The target is acetylglutamate kinase from Bacillota, possibly just one domain of it.

Target sequence: MLWEQHSAWTRMAITSIVFNLPDEKYTVNRLLRNPLDFGEALKPFYGDTIATNFAELLTKHLTLAADLVKAVIAGDNKKAEELEKNWYKNAEEIATLLGTINPFWSEEEWKRMLFEHLDFVKTEALDMINKDYEASIETYDKLEIQALEMADVMSNGIIKQFPCKFYC

Starting minibinder: SIIQKVIKDSRELFYLEKQLEANAEGDPKIRKKLEKKYKKVEKRYKKYMKKLSPKEKLIVIFR

Predicted starting complex, target first:
């Protein structure tokens, strides 16, 4: 649910921004609920501090993505370049947090998966901006599958770290 | 499988949430019909979620 919603609401927010749709505020607000929902799912395992830190990093992640799309549309290449750099740096921070809190999660593997995910999101957005709608949708289908792989890595790592919560 | 039913209902809830957003300022009769359907599917989703093992619940929550 959480990773599927993450991918789907990101695409809907990108669509609303790219086409200047009147629903943009509502679509972005719905997307920004997703980090809070992740926090609630992590809280029983990692506590309030770690869950809040993850939710804050993921909120920044989504805000950077939205701002990047806006900068690209505006033709502000200098701002777009800085936002993309910060977006990938934020993804590294997320990978570092995840690699720190669970011995069954590799920071390097989370970085690889998150960078792959960011590349898919960037590609679907650029295809949409360039009016290549078939390519954008094809990229989204790959992005969705990749996001569900991250979902399985996340759940499997938690199950391995807290076996008594699942096998007792 | 119960997991497949939960996944199907989760996708239906997502679709209904999108329709409710699209009709936020629309015809009240349409909104009421969508809200009634949403409540029905949500109740079924929660019922199936209760039947899942703790492991299965976690997998569904993250996917």
């Amino acid at each position: 649910m959480l990773w599927e919603q993450h991918s789907a609401w990101t695409r809907m927010a990108i669509t609303s921004i790219v086409f200047n749709l009147p629903d943009e505020k509502y679509t972005v607000n719905r997307l920004l609920r997703n980090p809070l929902d992740f926090g609630e799912a992590l809280k029983p395992f990692y506590g309030d501090t770690i869950a809040t830190n993850f939710a804050e990093l993921l909120t920044k992640h989504l805000t950077l993505a939205a701002d990047l799309v806006k900068a690209v549309i505006a033709g502000d290449n200098k701002k777009a370049e800085e936002l993309e750099k910060n977006w990938y740096k934020n993804a590294e921070e997320i990978a570092t947090l995840l690699g720190t809190i669970n011995p069954f999660w590799s920071e390097e593997e989370w970085k690889r998966m998150l960078f792959e995910h960011l590349d898919f999101v960037k590609t679907e957005a650029l295809d949409m901006i360039n009016k290549d709608y078939e390519a954008s949708i094809e990229t989204y289908d790959k992005l969705e599958i990749q996001a569900l792989e991250m979902a399985d890595v996340m759940s499997n790592g938690i199950i391995k770290q807290f076996p008594c919560k699942f096998y007792c | 499988s119960i997991i497949q039913k939960v996944i199907k209902d989760s996708r239906e809830l997502f679709y209904l949430e999108k329709q409710l957003e699209a009709n936020a300022e629309g015809d009240p009769k349409i909104r009421k019909k969508l809200e009634k359907k949403y409540k029905k599917v949500e109740k079924r989703y929660k019922k199936y979620m209760k039947k899942l093992s703790p492991k299965e619940k976690l997998i569904v929550i993250f996917r």

Every structure and binding outcome here is a computational prediction, not a measurement.

The first variant is Phe14Trp/Ile61Thr/Phe62Leu/Arg63His. Binder Phe14 rests on target Ala8, Trp9 and Met12. At the binder's C-terminus, Ile61 lies against target Leu2, Phe62 fills a hydrophobic pocket including target Phe38, Met154 and Ile158, and Arg63 forms a salt bridge with target Asp152. The set is predicted to be neutral, so the starting design remains the current lead. Trp14 only grazes the target and Leu62 fills less of the pocket, but His63 hydrogen-bonds to Asp152. The tail's backbone hydrogen bonds to the target's N-terminus survive, which may explain the tolerance.

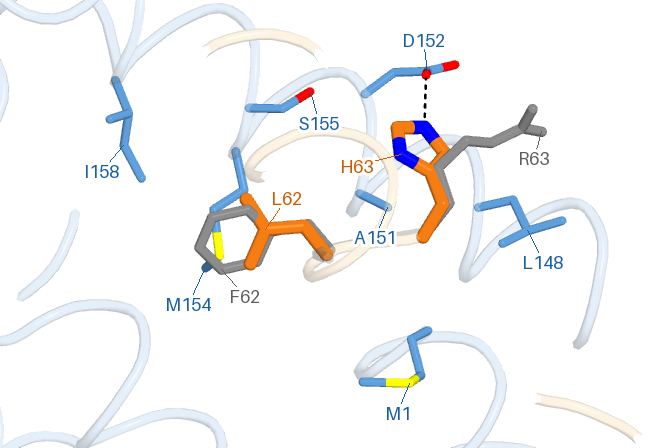
Phe62Leu and Arg63His near target Asp152, Met154 and Ser155, with old side chains gray, new ones orange and target residues blue. Throughout, dashed lines are the polar contacts of just the one model drawn; the text follows the consensus of the predictions, so the two can differ.

Next comes Glu42Lys/Ile61Val. Glu42, in the binder's second helix, has no lasting target contact, while Ile61 touches target Leu2. Predicted binding is unchanged, and the lead stays. Lys42 also makes no steady contact, and Val61 preserves both the Leu2 contact and the backbone hydrogen bonds.

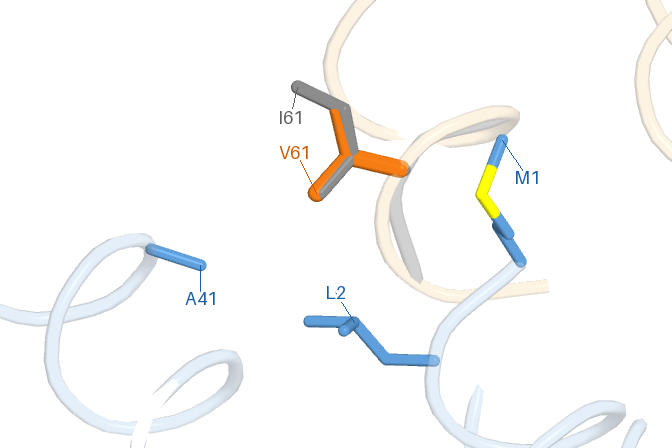
Ile61Val beside target Met1, Leu2 and Ala41.

Glu17Gln/Lys18Gln removes charges from the binder's first helix, where Glu17 pairs with target Arg30 and Arg33 and Lys18 leans on target Met12. Both swaps together are predicted to be tolerated, without displacing the lead. Gln17 trades the salt bridges for contact with target Trp9, and Gln18 still reaches Met12. Those salt bridges appear dispensable here.

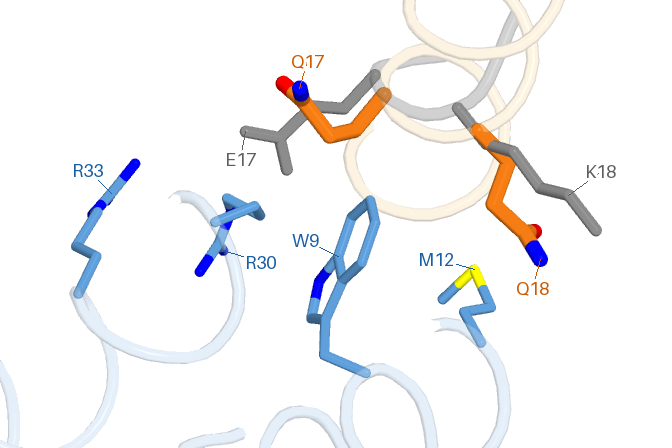
Glu17Gln and Lys18Gln with target Trp9, Met12, Arg30 and Arg33.

In Glu21Thr/Tyr45Phe, the outgoing binder Glu21 touches target Trp9 and sits near the like-charged target Asp23, while binder Tyr45 brushes target Met1. This variant is predicted to bind far more tightly and becomes the current lead. Thr21 nestles against target Trp9, Tyr26 and Thr27, the binder's Ala24 and Glu25 reach Tyr26, and binder Phe45 settles onto Met1. Relief of charge repulsion and closer nonpolar contact are both plausible causes, but the swaps are not tested separately.

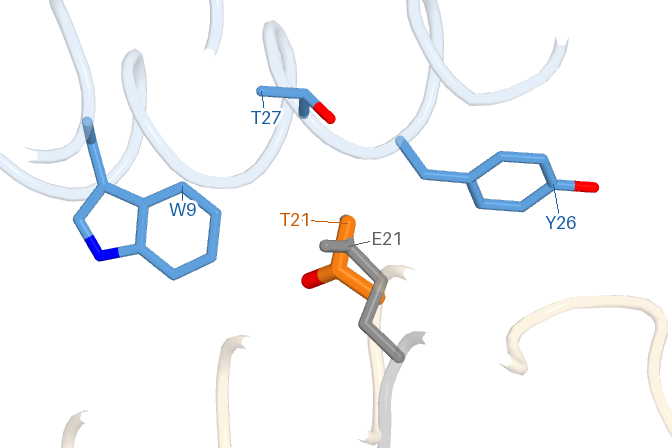
Glu21Thr among target Trp9, Tyr26 and Thr27.

Phe14Leu/Lys55Glu changes a binder ring lying on target Ala8 and Trp9, plus a third-helix lysine touching target Ile159. The pair is predicted to stabilize the complex and is carried forward. Leu14 keeps both contacts, Glu55 adds target Tyr167, and binder Arg11 gains a salt bridge to target Glu4. The smaller leucine may let the first helix seat better, although Glu55 could equally be responsible.

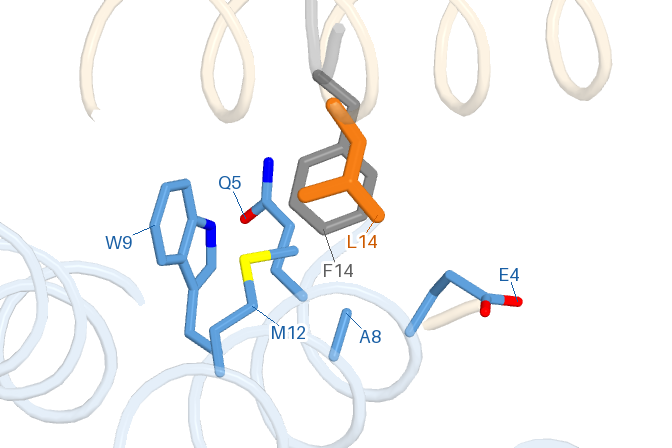
Phe14Leu with target Glu4, Gln5, Ala8, Trp9 and Met12.

Ala24Pro/Glu25Asn/Lys33Tyr/Phe62Leu involves the binder loop, where Ala24 touches target Tyr26 and Glu25 hydrogen-bonds to it, along with the noncontacting Lys33 and the pocket residue Phe62. By the model, this variant is less likely to bind, and it is dropped. Pro24 still meets Tyr26, but Asn25 lets go and Tyr33 makes no steady contact. Leu62 retains only target Met154 and Ser155 as side-chain partners. Since Leu62 was tolerated earlier, the loop changes may contribute.

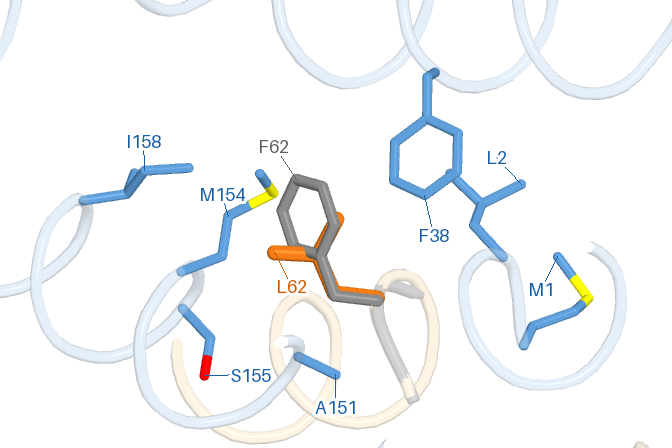
Phe62Leu in the pocket around target Phe38, Met154, Ser155 and Ile158.

Ala24Val/Phe62Leu revisits the binder's alanine against target Tyr26 and its pocket phenylalanine. The predicted effect is neutral, leaving the lead in place. Val24 keeps the Tyr26 contact, although binder Glu25 loses its hydrogen bond there, and Leu62 again fills less of the pocket. Neither loss seems sufficient to explain the previous setback.

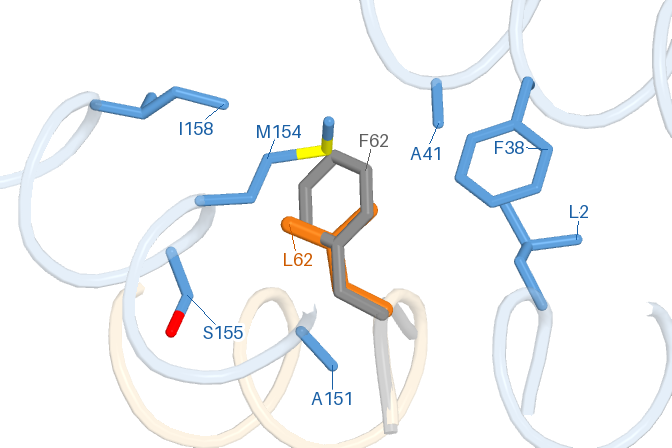
Phe62Leu with target Leu2, Phe38, Met154 and Ser155.

With Glu55Leu/Phe62Met, the binder residues replaced are the glutamate against target Ile159 and Tyr167 and the ring in the pocket. The combination is predicted to be tolerated but is not adopted. Leu55 keeps the same neighbors. Met62 touches target Ala151 and Met154 and retains the backbone hydrogen bond to target Trp3, so a smaller hydrophobic residue apparently suffices.

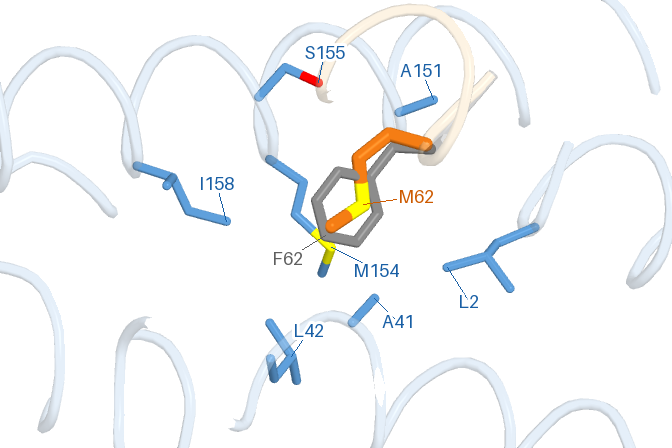
Phe62Met near target Ala151, Met154 and Ile158.

The next variant is Lys8Ala/Lys18Met/Thr21His/Leu58Val. Binder Lys8 has no steady partner, Lys18 touches target Met12, and Thr21 meets target Trp9 and Tyr26. Leu58 covers target Phe45, Ser155, Ile158, Ile159 and Phe166. The set is predicted to be advantageous and becomes the current lead. Met18 spreads across target Ala8, Trp9 and Met12, while His21 hydrogen-bonds to target Asp23 and Thr27. Binder Arg11 also gains a salt bridge to target Glu144. Ala8 on the binder makes no contact and Val58 loses both isoleucines, so the gain probably comes from the first helix, with methionine suiting a nonpolar patch and histidine its polar edge.

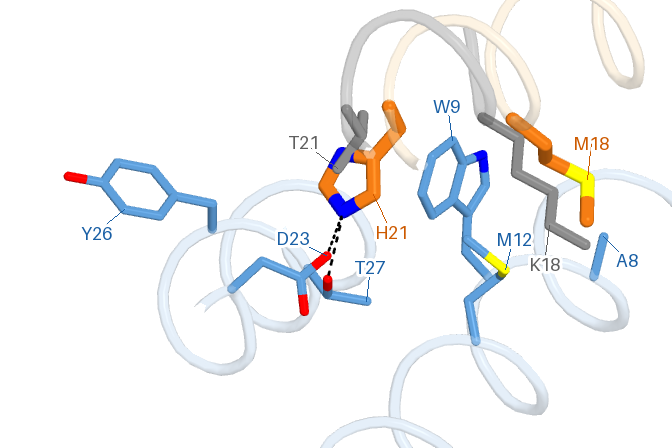
Thr21His and Lys18Met with target Trp9, Met12, Asp23, Tyr26 and Thr27.

Ser10Thr/Glu55Met replaces a binder serine that skims target Met1 and the glutamate that now touches target Ile159 and hydrogen-bonds to target Tyr167. Binding is predicted to be about the same, and the lead holds. Thr10 contacts Met1 as binder Phe45 loses it, and Met55 keeps only Ile159. The Tyr167 hydrogen bond looks optional.

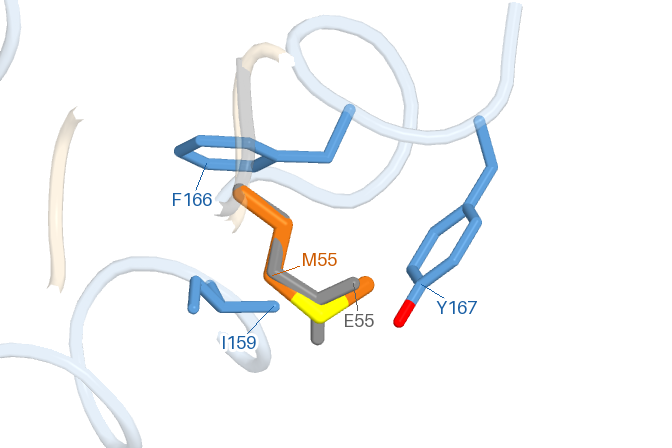
Glu55Met beside target Ile159, Phe166 and Tyr167.

Consider Arg11Gln/Leu14Ile/Met18His/Arg63Phe. Binder Arg11 pairs with target Glu4 and Glu144, Leu14 and Met18 share target Ala8 and Trp9, and Arg63 pairs with target Asp152. This combination is predicted to be deleterious and is discarded. The salt bridges of both arginines disappear, and neither Ile14 nor His18 reaches Ala8 or Trp9. Phe63 keeps contact with target Leu148 but offers the aspartate no polar partner. Any of these losses could matter.

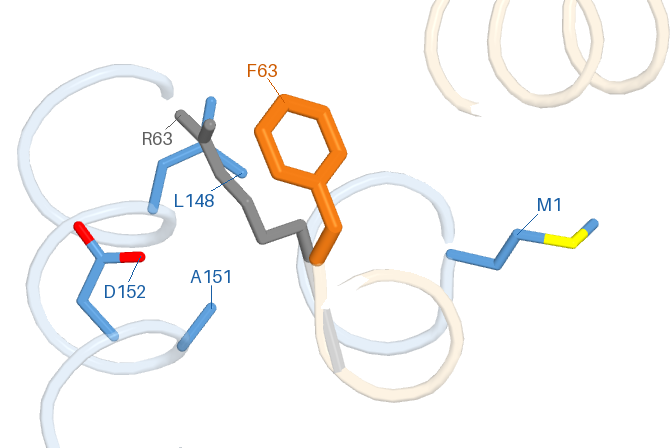
Arg63Phe with target Met1, Leu148, Ala151 and Asp152.

In Tyr15Leu/Ile61Val, the binder's tyrosine only grazes target Glu144, and its isoleucine lies on target Leu2. The swaps are predicted to be neutral, so the lead is unchanged. Leu15 has no lasting contact, and Val61 again preserves the Leu2 interaction. Little of importance seems to be removed.

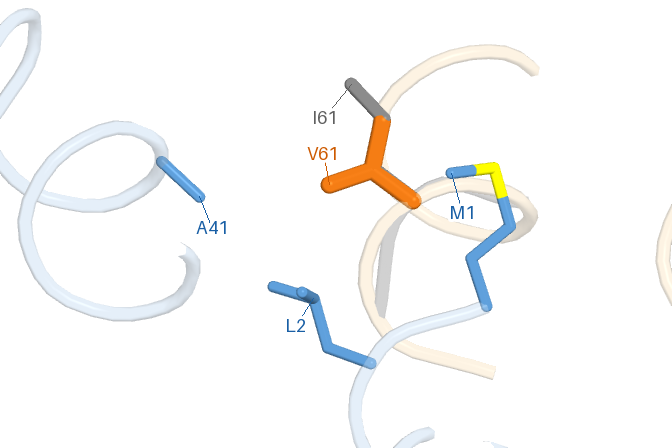
Ile61Val near target Met1, Leu2 and Ala41.

Glu55Asp/Val58Ile alters the binder's third helix, where Glu55 meets target Ile159 and Tyr167 and Val58 meets target Phe45, Ser155 and Phe166. Predicted affinity holds steady, and the lead is retained. Asp55 keeps the Tyr167 hydrogen bond and adds Phe166, while Ile58 has the same partners as valine. Both conservative swaps appear to do the same job as before.

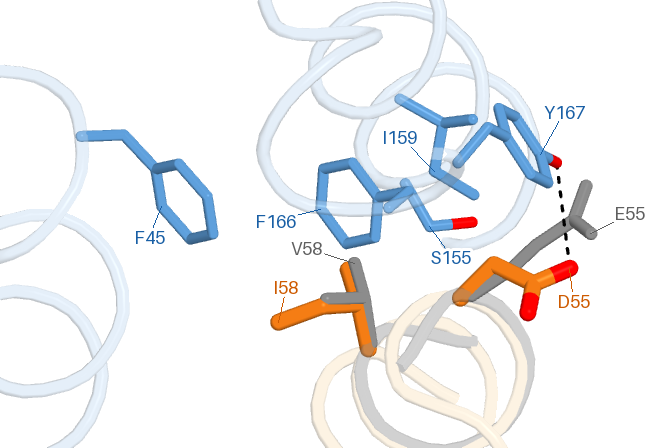
Glu55Asp and Val58Ile with target Phe45, Ser155, Ile159, Phe166 and Tyr167.

Then there is Glu17Lys/Ile59Gln/Ile61Val/Arg63Phe. Binder Glu17 pairs with target Arg30, Ile59 brushes target Ser155 and Ile159, Ile61 touches target Leu2, and Arg63 pairs with target Asp152. The variant is predicted to bind more weakly and is set aside. Gln59 stays peripheral and Val61 behaves as before, but both salt bridges are gone. Likely causes are Lys17 bringing positive charge toward the target's arginines and Phe63 leaving Asp152 unpaired.

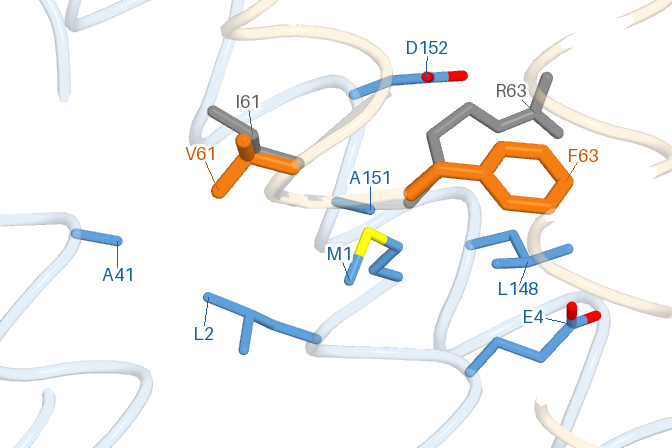
Arg63Phe and Ile61Val with target Met1, Leu2, Leu148 and Asp152.

Glu17Arg/Arg63Lys changes the binder's partners for target Arg30 and Asp152, the latter also touching target Leu148. Together they are predicted to destabilize the complex, so the lead stays. Arg17 touches only target Trp9. Lys63 preserves the Asp152 salt bridge but loses Leu148. With glutamine tolerated at 17 and both basic residues appearing in setbacks, positive charge there is a reasonable suspect, though Lys63 may share the blame.

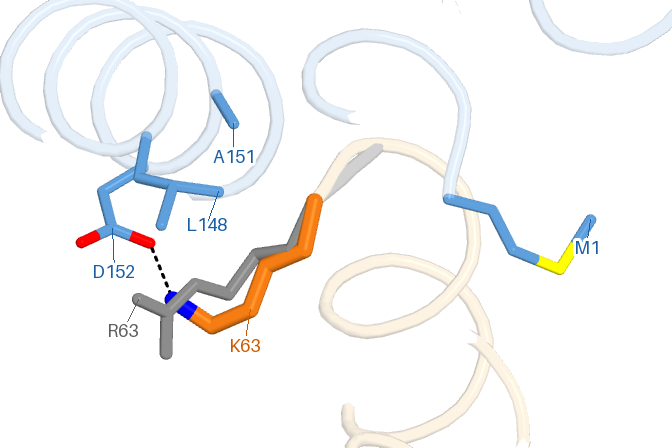
Arg63Lys with target Met1, Leu148, Ala151 and Asp152.

Tyr15His/His21Asn/Phe45Val/Val60Leu touches all three binder helices. Tyr15 skims target Glu144, His21 hydrogen-bonds to target Asp23 and Thr27, binder Phe45 rests on target Met1, and Val60 bonds to Met1 through its backbone. The set is predicted to be damaging and is not kept. Leu60 retains its bond, but Asn21 loses Asp23, His15 and Val45 make no steady contact, and binder Arg11 loses its salt bridges. The shorter residues at 21 and 45 may support the interface less well.

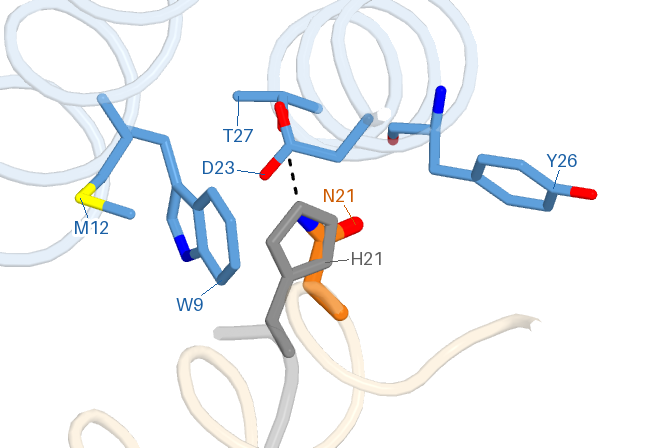
His21Asn among target Trp9, Asp23, Tyr26 and Thr27.

Val58Ser/Ile61Phe replaces the binder's valine against target Phe45, Ser155 and Phe166 and its isoleucine on target Leu2. The model makes this variant less likely to bind, and the lead stands. Ser58 keeps only Phe166. Phe61 adds contact with target Met1 and Ala41, but binder Phe62 loses target Phe38. A small polar residue probably suits the aromatic patch poorly, and the added ring may also disturb its neighbor.

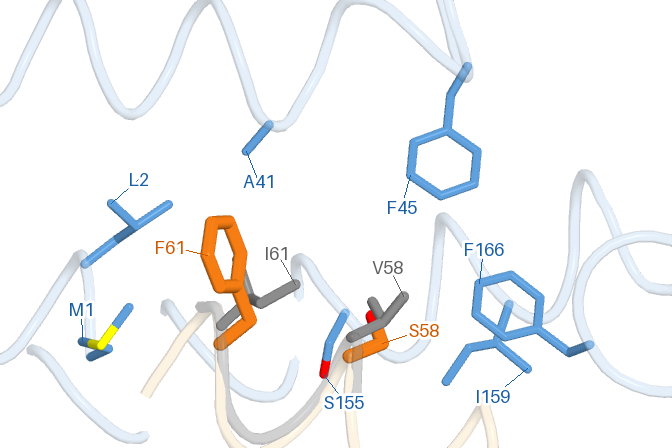
Ile61Phe and Val58Ser with target Met1, Leu2, Ala41, Phe45 and Phe166.

Arg11Gln/Leu14Thr removes the binder arginine bridging target Glu4 and Glu144 and the leucine covering target Glu4, Gln5, Ala8 and Trp9. The pair is predicted to be tolerated, with no change of lead. Gln11 hydrogen-bonds to Glu4, while Thr14 touches just Gln5. The contacts do not explain why so much can be lost, but the result suggests Arg11Gln alone did not cause its earlier variant's setback.

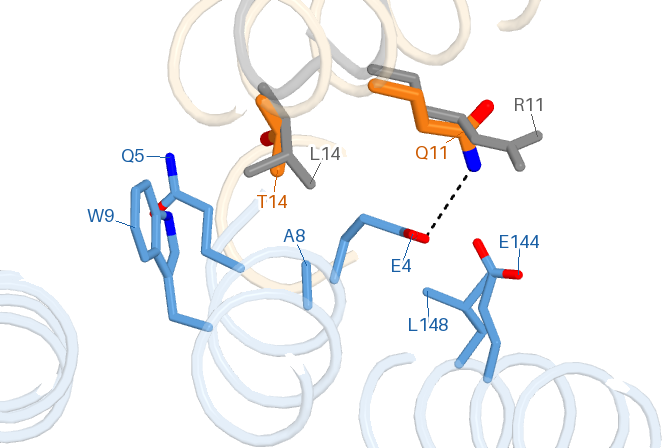
Leu14Thr and Arg11Gln with target Glu4, Gln5, Trp9 and Glu144.

Leu14Tyr/Arg63Ser changes that same binder leucine and the terminal arginine, which touches target Leu148 and pairs with target Asp152. This variant is predicted to bind far more weakly and is rejected. Tyr14 keeps only target Glu4 and Ala8. Ser63 hydrogen-bonds to the target's N-terminal backbone but reaches neither Leu148 nor Asp152. Since position 14 has accepted varied sizes, Ser63 is the likelier cause, though it is not isolated.

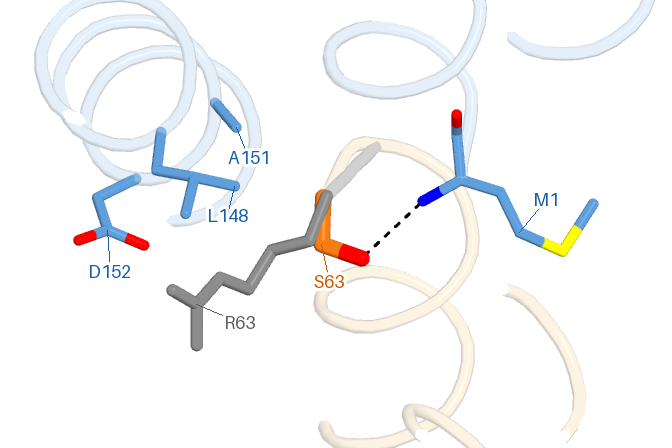
Arg63Ser with target Met1, Leu148, Ala151 and Asp152.

The best design overall carries Lys8Ala/Phe14Leu/Lys18Met/Glu21His/Tyr45Phe/Lys55Glu/Leu58Val. It is predicted to bind far more tightly than the starting design, and its modelled interface is confident.

Final sequence: SIIQKVIADSRELLYLEMQLHANAEGDPKIRKKLEKKYKKVEKRFKKYMKKLSPEEKVIVIFR

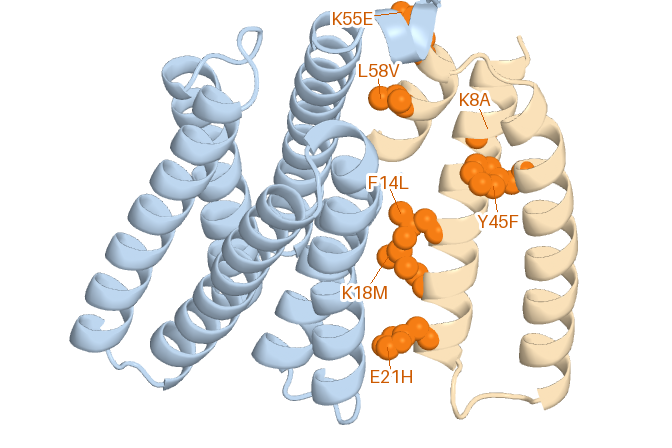
The final complex, with the target pale blue, the binder pale orange and side chains that differ from the start as orange spheres.

The predictions favor a binder that grips two areas, though the evidence for each position comes from combined swaps. At the C-terminal end, binder residues 60 to 63 hydrogen-bond through their backbone to the target's first four residues. Position 62 suits a hydrophobic side chain, with phenylalanine filling the pocket most fully and leucine or methionine tolerated. Position 63 favors arginine, or possibly histidine, each able to touch target Leu148 while bonding to target Asp152. Valine, isoleucine or leucine fits at 58, isoleucine or valine at 61, and phenylalanine at binder position 45 against target Met1. Position 55 accepts acidic or nonpolar residues.

Along the first helix, the predictions favor leucine at 14 and methionine at 18 over target Ala8 and Trp9, and histidine at 21 bonding to target Asp23 and Thr27. Arg11 and Glu17 complement the target's charges, although each can give way to glutamine. The choices to avoid, by the model, are an acid at 21, a base at 17, serine at 58 together with phenylalanine at 61, and a residue at 63 that abandons Leu148 or Asp152.